A nanobody against the tail completion protein gp17

The surface this nanobody covers on gp17, a tail completion protein from Hyphomicrobiales, consists mostly of beta strands and a short acidic loop. Hydrophobic side chains lie among charged ones, and some backbone is open to hydrogen bonding.

The target sequence is: MSAISIVRAVLTANAPVTTMVASRIYPIELPQTGPLPAIVLHLSREVDGRHLQGQDQYPVADFITDACGESYAVADAVGEAVKTCLRDYRGTIAGHQVDYVLTDDLDFFDRGQSGTIWRRRQGFTMRYRSSSGQ

The starting nanobody is: QVQLVESGGGLVQAEGSLRLSCLVSGDVFGPYAIGWYRQAPGKQREFVARILSDDDTKYADSVRGRFTISKDNSKKTLYLQMGSLQPEDTAVYYCRLLALGIYWGQGTQVTVSS

Predicted complex (target, then binder):
């Protein structure tokens, strides 16, 4: 189970996000022909927590969200919905306990690789653990 | 491989000044954001200031007017000039870069005594 799958589950459960992008939340890259707006998720780094009884119970993941739209305003609005959904999130989802999600307030806008879309890129840190043993 | 190394922390008296540095090793292409965060014992990490590749800046309310963020592209170095330091500014200060990936430094301790 990757951190990206957990982040996708959190976003998919949030009505403000899904009202804008429906299920268009993709790992790594946009589909070549899919509609906008959409969200792309990247895992930048994941570090396992050290633990006397095991590993992977307390991973910390740095991840990136790209809010993609046909205009600056759309990318901004989707990005804000993502930030609001994820900032300070805590809860159980997809068989995991998310202890926290922190925004780093390091975001910026650019044009995508093709130059035809607007992108708001934001970074986050998530600490989570498996719900096993409950 | 991009790496961030902070330096310049130390012990300083209240109302004093320090300048933190963050050396960025490796190549960073395209737009980016780079900034400073701090974490005091028992507290969550908090945003301090950031600067974009186009030099746009943002500061936390608690440091606005006292701290100045800047960068020197030729030296690949980010700076935080901290003035009018107070005991509440005591924390480990971290450099963080958002570009193609997310990178953190190891942190540098700042201690402000009364």
């Amino acid at each position: 189970m990757s951190a990206i799958s957990i982040v996708r589950a959190v976003l998919t459960a949030n009505a403000p996000v899904t009202t804008m992008v429906a299920s268009r939340i993709y790992p790594i890259e946009l589909p070549q022909t899919g509609p906008l707006p959409a969200i792309v998720l990247h895992l930048s780094r994941e570090v396992d927590g050290r633990h006397l009884q095991g590993q992977d119970q307390y991973p910390v993941a740095d991840f990136i969200t790209d809010a993609c739209g046909e205009s600056y305003a759309v990318a901004d609005a989707v990005g804000e919905a993502v930030k609001t959904c994820l900032r300070d999130y805590r809860g159980t989802i997809a068989g995991h306990q998310v202890d926290y999600v922190l925004t780093d307030d390091l975001d910026f806008f650019d044009r995508g690789q093709s130059g035809t879309i607007w992108r708001r890129r934001q970074g986050f840190t998530m600490r989570y653990r498996s719900s096993s043993g409950q | 491989q991009v790496q961030l190394v902070e330096s310049g922390g130390g012990l300083v008296q209240a109302e004093g000044s320090l300048r933190l540095s963050c050396l960025v090793s490796g190549d960073v292409f395209g737009p980016y954001a780079i900034g400073w965060y701090r974490q005091a014992p028992g507290k969550q990490r908090e945003f301090v200031a950031r600067i974009l590749s186009d030099d746009d800046t943002k500061y936390a309310d608690s440091v606005r007017g006292r701290f100045t963020i800047s960068k020197d592209n030729s030296k690949k170095t980010l700076y935080l000039q901290m003035g009018s330091l107070q005991p509440e500014d005591t924390a480990v200060y971290y450099c963080r870069l958002l570009a193609l990936g997310i990178y953190w430094g190891q942190g540098t301790q700042v201690t402000v005594s009364s």

Residues are numbered sequentially along each chain, not by an antibody scheme. All structures and binding changes here are computational predictions rather than observations.

At the start, the binder's Pro31, Ala33 and Leu98 rest against a target patch that includes Leu106 and Phe108, while its Arg96 forms salt bridges with the target's Asp62 and Asp104. Each step makes one mutation in the binder and compares it with the baseline, the best design so far.

We begin with L100S in CDR3, and predicted binding is improved. Leucine only grazes the target's Ile64 and Arg121, and serine does the same, so the contacts do not explain the gain. A small polar residue may simply suit a position where leucine buries little surface. Ser100 joins the baseline.

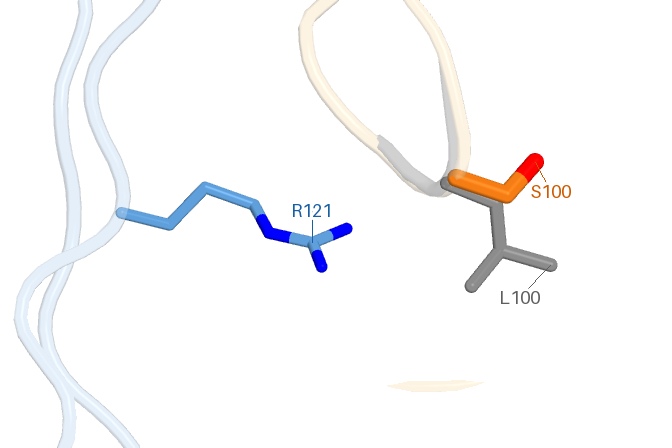
L100S beside the target's Arg121, with the old side chain gray, the new one orange and target residues blue. In every panel, a dashed line is a polar contact in that particular model; the description keeps to bonds found in a majority of the models.

With P31E in CDR1, predicted binding is greatly reduced. Proline packs against the target's Phe108 and Asp110, whereas the glutamate variant has no reliable binding pose. A negative charge near Asp110 could be unfavorable, and so could losing a ring that stiffens the loop. Proline stays.

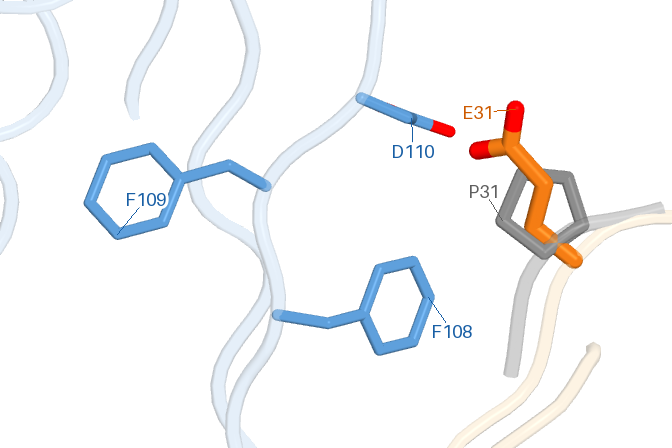
P31E laid onto the baseline pose, with the target's Phe108, Phe109 and Asp110.

Next is A99Y in CDR3, which improves predicted binding. Both residues make a backbone hydrogen bond to the target's Arg121, an interaction that needs no particular side chain. The aromatic ring adds no identified contact, so its benefit is unexplained. Tyr99 is carried forward alongside Ser100.

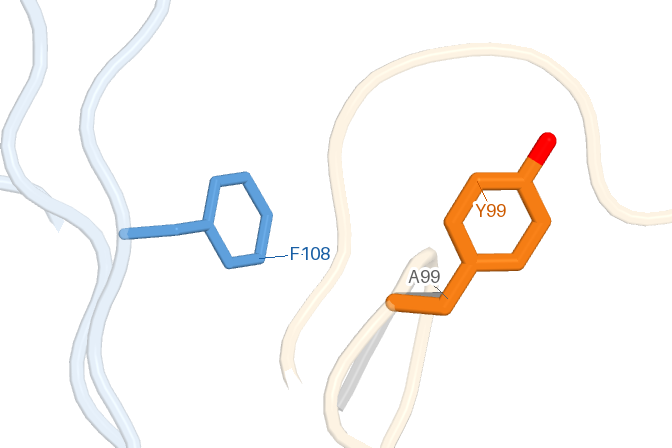
A99Y with the target's Phe108.

P31E is now tried on this updated baseline, and predicted binding is again greatly reduced. Proline's packing on the target's Phe108 and Asp110 once more gives way to an uncertain pose. Tyr99 does not rescue the mutation, and it is discarded.

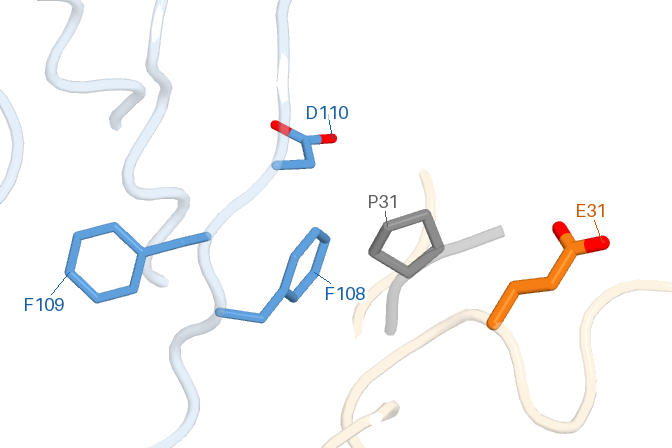
P31E overlaid on the updated baseline's pose, near the target's Phe108, Phe109 and Asp110.

The CDR3 mutation I102P sharply reduces predicted binding. Isoleucine makes a backbone hydrogen bond to the target's Ser44 and packs against Ser44, Asp62, Phe63, Ile64 and Gly123. With proline, the model cannot place the binder confidently. Proline lacks an amide hydrogen and restricts the backbone, so it probably disrupts this close fit against the strands. Ile102 is retained.

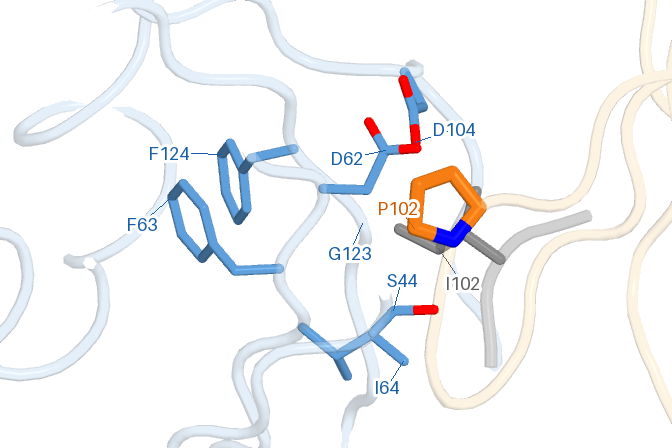
I102P laid onto the baseline pose, among target residues including Ser44, Asp62, Phe63 and Ile64.

For L98H, also in CDR3, predicted binding is much reduced. Leucine sits among the target's Ile64, Leu106, Phe108, Arg121 and Gln122, and histidine yields no dependable complex. A flat, polar ring is likely a poor substitute for a branched hydrocarbon in this partly hydrophobic setting. The baseline keeps leucine.

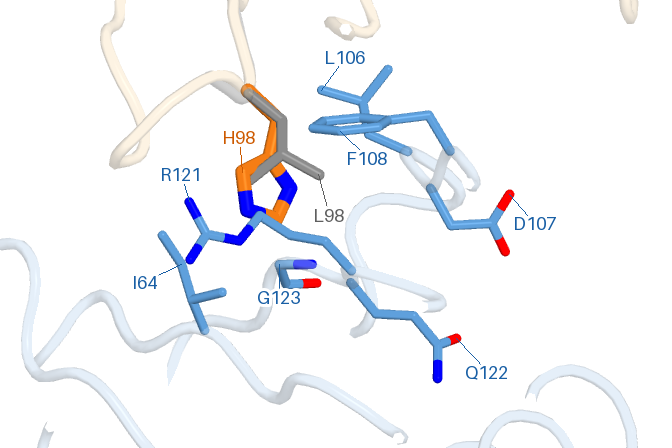
L98H overlaid on the baseline pose, with target residues including Ile64, Leu106, Phe108 and Arg121.

A33V in CDR1 also leaves predicted binding greatly reduced. Alanine's methyl group lies against the target's Leu106, and the valine variant has no well-defined pose. Valine is hydrophobic too and only two carbons larger, which suggests that there is very little spare room. Alanine stays.

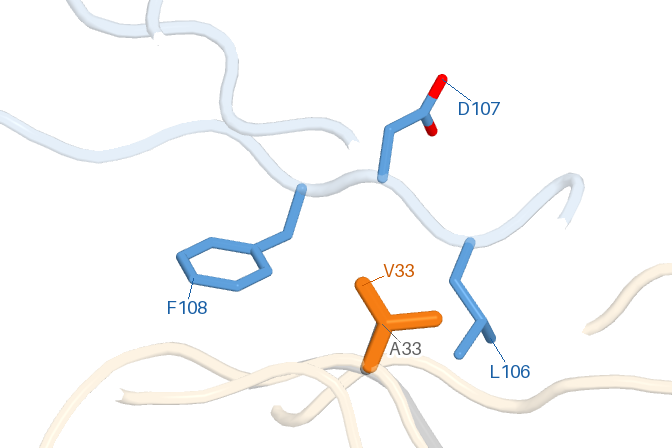
A33V laid onto the baseline pose, facing the target's Leu106, Asp107 and Phe108.

Returning to CDR3, G101R reduces predicted binding. Glycine makes only slight contact with the target's Ser44 and Ile64, while arginine forms a hydrogen bond to the Ser44 backbone. A new bond need not be a net gain: its benefit may be outweighed by giving up glycine's backbone freedom. The mutation is dropped.

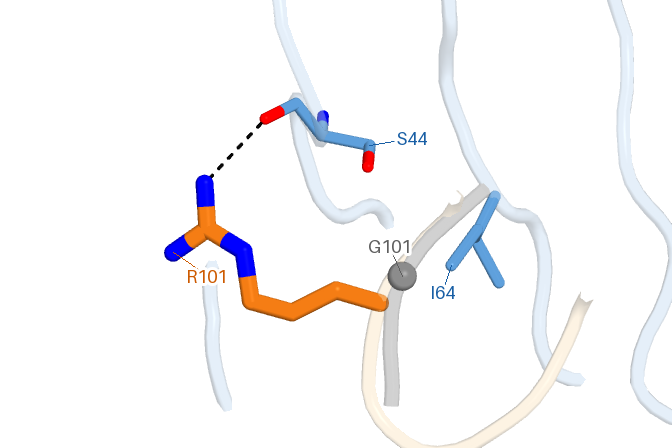
G101R beside the target's Ser44 and Ile64.

Predicted binding is strongly reduced by P31R. The CDR1 proline's contacts with the target's Phe108 and Asp110 are replaced by no trustworthy pose, although arginine could in principle pair with aspartate. Since both charges fare badly here, proline's compact shape and rigidity are a likelier explanation than charge repulsion alone. Pro31 remains.

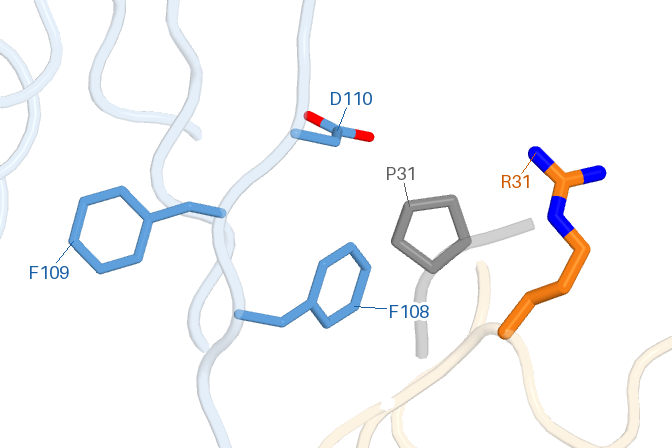
P31R overlaid on the baseline pose, with the target's Phe108, Phe109 and Asp110.

G101A adds just a methyl group to CDR3, and predicted binding is greatly reduced. Where glycine brushes the target's Ser44 and Ile64, alanine brushes only Ser44. Other contacts suffer too: the binder's Arg96 loses its packing on the target's Asp104 and its hydrogen bond to Thr125, and the binder's Ile102 no longer packs on the target's Gly123. This suggests that glycine permits a loop shape that positions other residues, so it is kept.

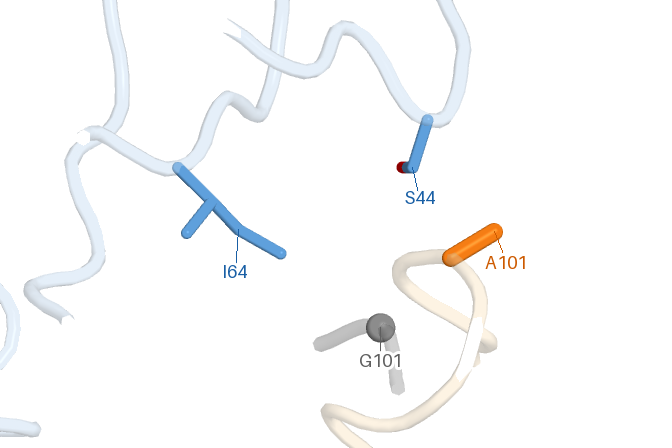
G101A with the target's Ser44 and Ile64.

At the same position, G101E brings a large reduction in predicted binding. Glycine's light contacts with the target's Ser44 and Ile64 give way to an unresolved pose. Positive, neutral and negative replacements all do worse, consistent with a backbone preference for glycine. Arginine's hydrogen bond may explain why it costs least. The baseline stands.

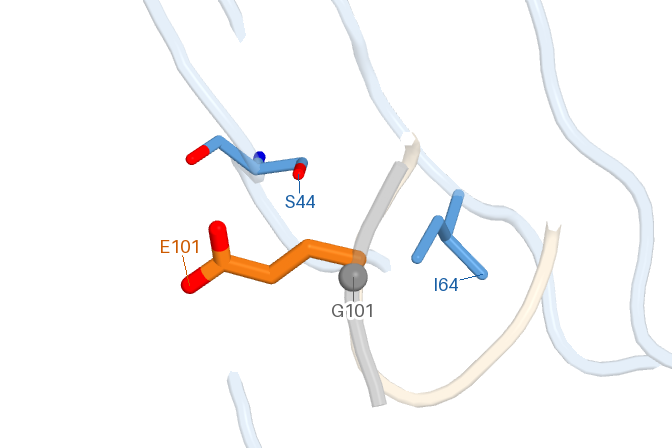
G101E laid onto the baseline pose, near the target's Ser44 and Ile64.

In CDR2, L52F markedly reduces predicted binding. Leucine only just reaches the target's Asp107 and Phe108, and with phenylalanine no convincing complex emerges. A nearby aromatic residue does not guarantee stacking, and the rigid ring may be hard to accommodate. Phenylalanine is not adopted.

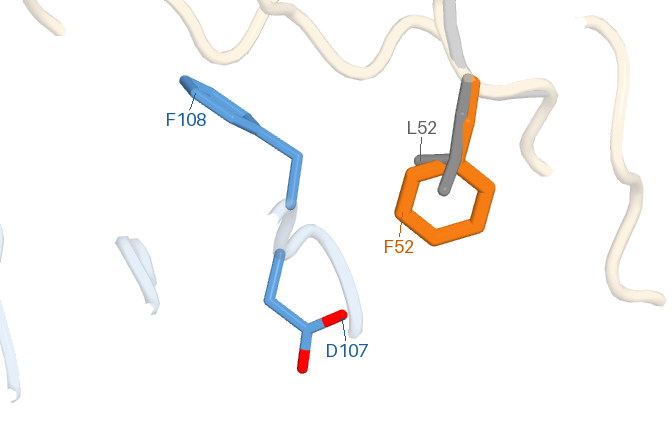
L52F overlaid on the baseline pose, beside the target's Asp107 and Phe108.

With L52K, predicted binding is improved. In place of leucine's marginal contacts, lysine forms a salt bridge with the target's Asp107, hydrogen bonds to its backbone and packs against it. The binder's Leu98 also gains contact with that aspartate. A flexible chain with a positive tip appears to suit this acidic spot better than either hydrophobic residue. Lys52 joins Ser100 and Tyr99 in the baseline.

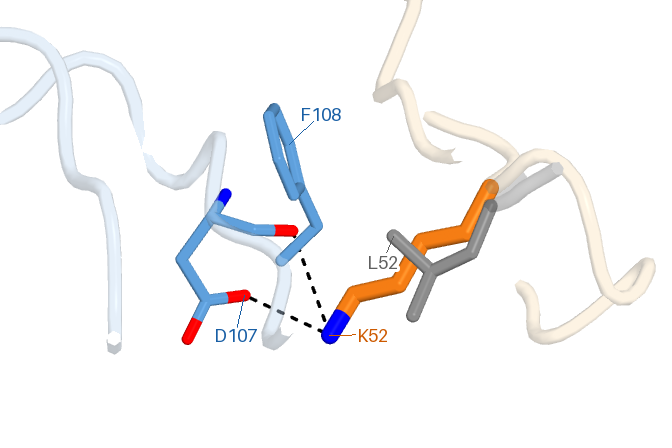
L52K with the target's Asp107 and Phe108.

L98W puts a larger hydrophobic residue into CDR3, and predicted binding is greatly reduced. Leucine now packs against the target's Ile64, Leu106, Asp107, Phe108, Arg121 and Gln122, but the tryptophan variant cannot be placed with confidence. The double ring is probably too bulky for a site that leucine already fills. Leucine stays.

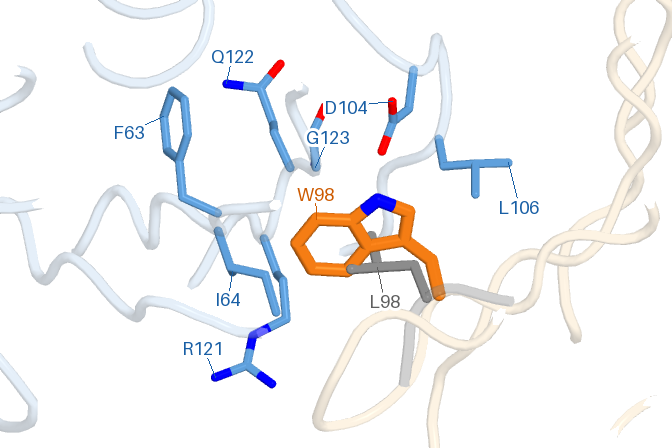
L98W laid onto the baseline pose, among target residues including Ile64, Leu106, Arg121 and Gln122.

Predicted binding is likewise much reduced with L98K. Leucine's broad packing is exchanged for an uncertain pose. Lysine could reach toward the target's Asp107, but it would also bring a charge among hydrophobic residues and near Arg121. Together with histidine and tryptophan, it suggests that both size and nonpolar character matter here. Leu98 is retained.

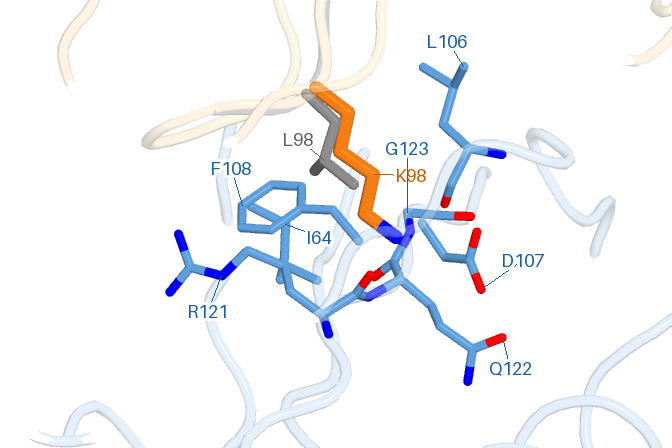
L98K overlaid on the baseline pose, with target residues including Ile64, Leu106, Asp107 and Arg121.

A33W in CDR1 severely reduces predicted binding. Alanine's contact with the target's Leu106 has no reliable counterpart in the variant. This fits the inference from valine, since a space too tight for two extra carbons is unlikely to accept an indole ring. Ala33 remains.

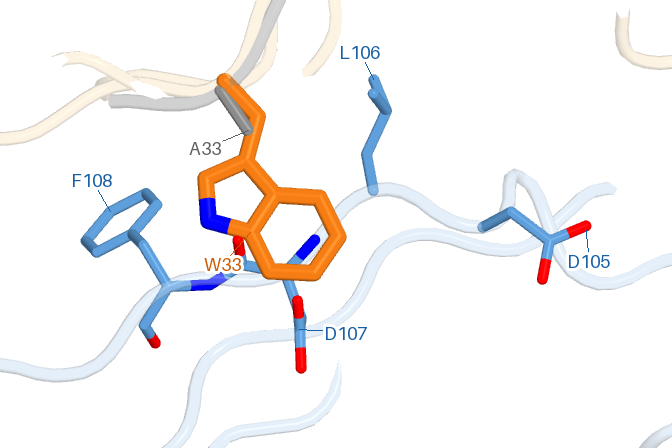
A33W laid onto the baseline pose, facing the target's Asp105, Leu106, Asp107 and Phe108.

With I102V in CDR3, predicted binding is essentially unchanged. Valine keeps the backbone hydrogen bond to the target's Ser44 and the packing on Ser44, Asp62 and Ile64, losing only the contact with Gly123. Set beside the proline result, this suggests that backbone geometry matters more than one extra carbon. The baseline keeps isoleucine.

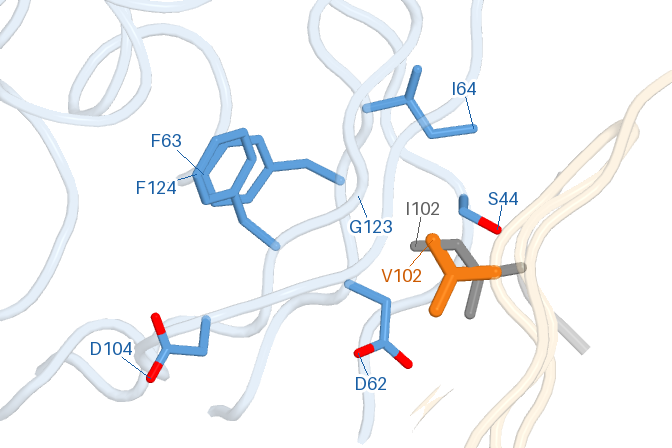
I102V among target residues including Ser44, Asp62, Ile64 and Gly123.

The best design therefore carries L52K, A99Y and L100S. Its predicted binding is greatly improved over the start, and its modelled interface is confident.

Its sequence is: QVQLVESGGGLVQAEGSLRLSCLVSGDVFGPYAIGWYRQAPGKQREFVARIKSDDDTKYADSVRGRFTISKDNSKKTLYLQMGSLQPEDTAVYYCRLLYSGIYWGQGTQVTVSS

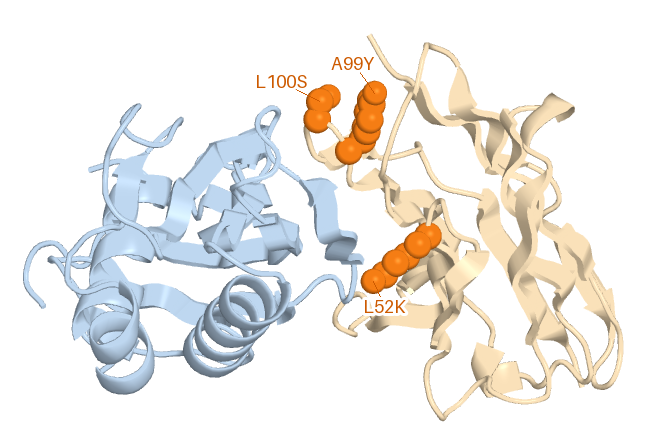
The whole final complex, with the target pale blue, the binder pale orange and the side chains that differ from the start as orange spheres.

On this target, the predictions favor a closely fitted nonpolar center. The binder's Leu98 fills the site between the target's Ile64, Leu106 and Phe108, with a small Ala33 against Leu106 and a rigid Pro31 against Phe108. Binder position 102 takes isoleucine or valine and makes a backbone bond to the target's Ser44. Glycine is preferred at binder position 101. Tyr99 and Ser100 both make backbone bonds to the target's Arg121 in the final model, though the advantage of their side chains is unclear.

Around this center, the predictions favor positive partners for the target's aspartates. The binder's Lys52 pairs with Asp107, its Arg96 with Asp62 and Asp104, and its Lys58 with Asp105, despite lying near the target's Lys83. The binder's framework residues Tyr37 and Trp104 add hydrogen bonds to the target's Asp104 backbone and Asp62, respectively. Of these binder positions, only 52 is tested by mutation. The changes to avoid in the binder are charged replacements for Pro31, extra bulk at 33, phenylalanine at 52, polar or oversized residues at 98, a side chain at 101 and proline at 102.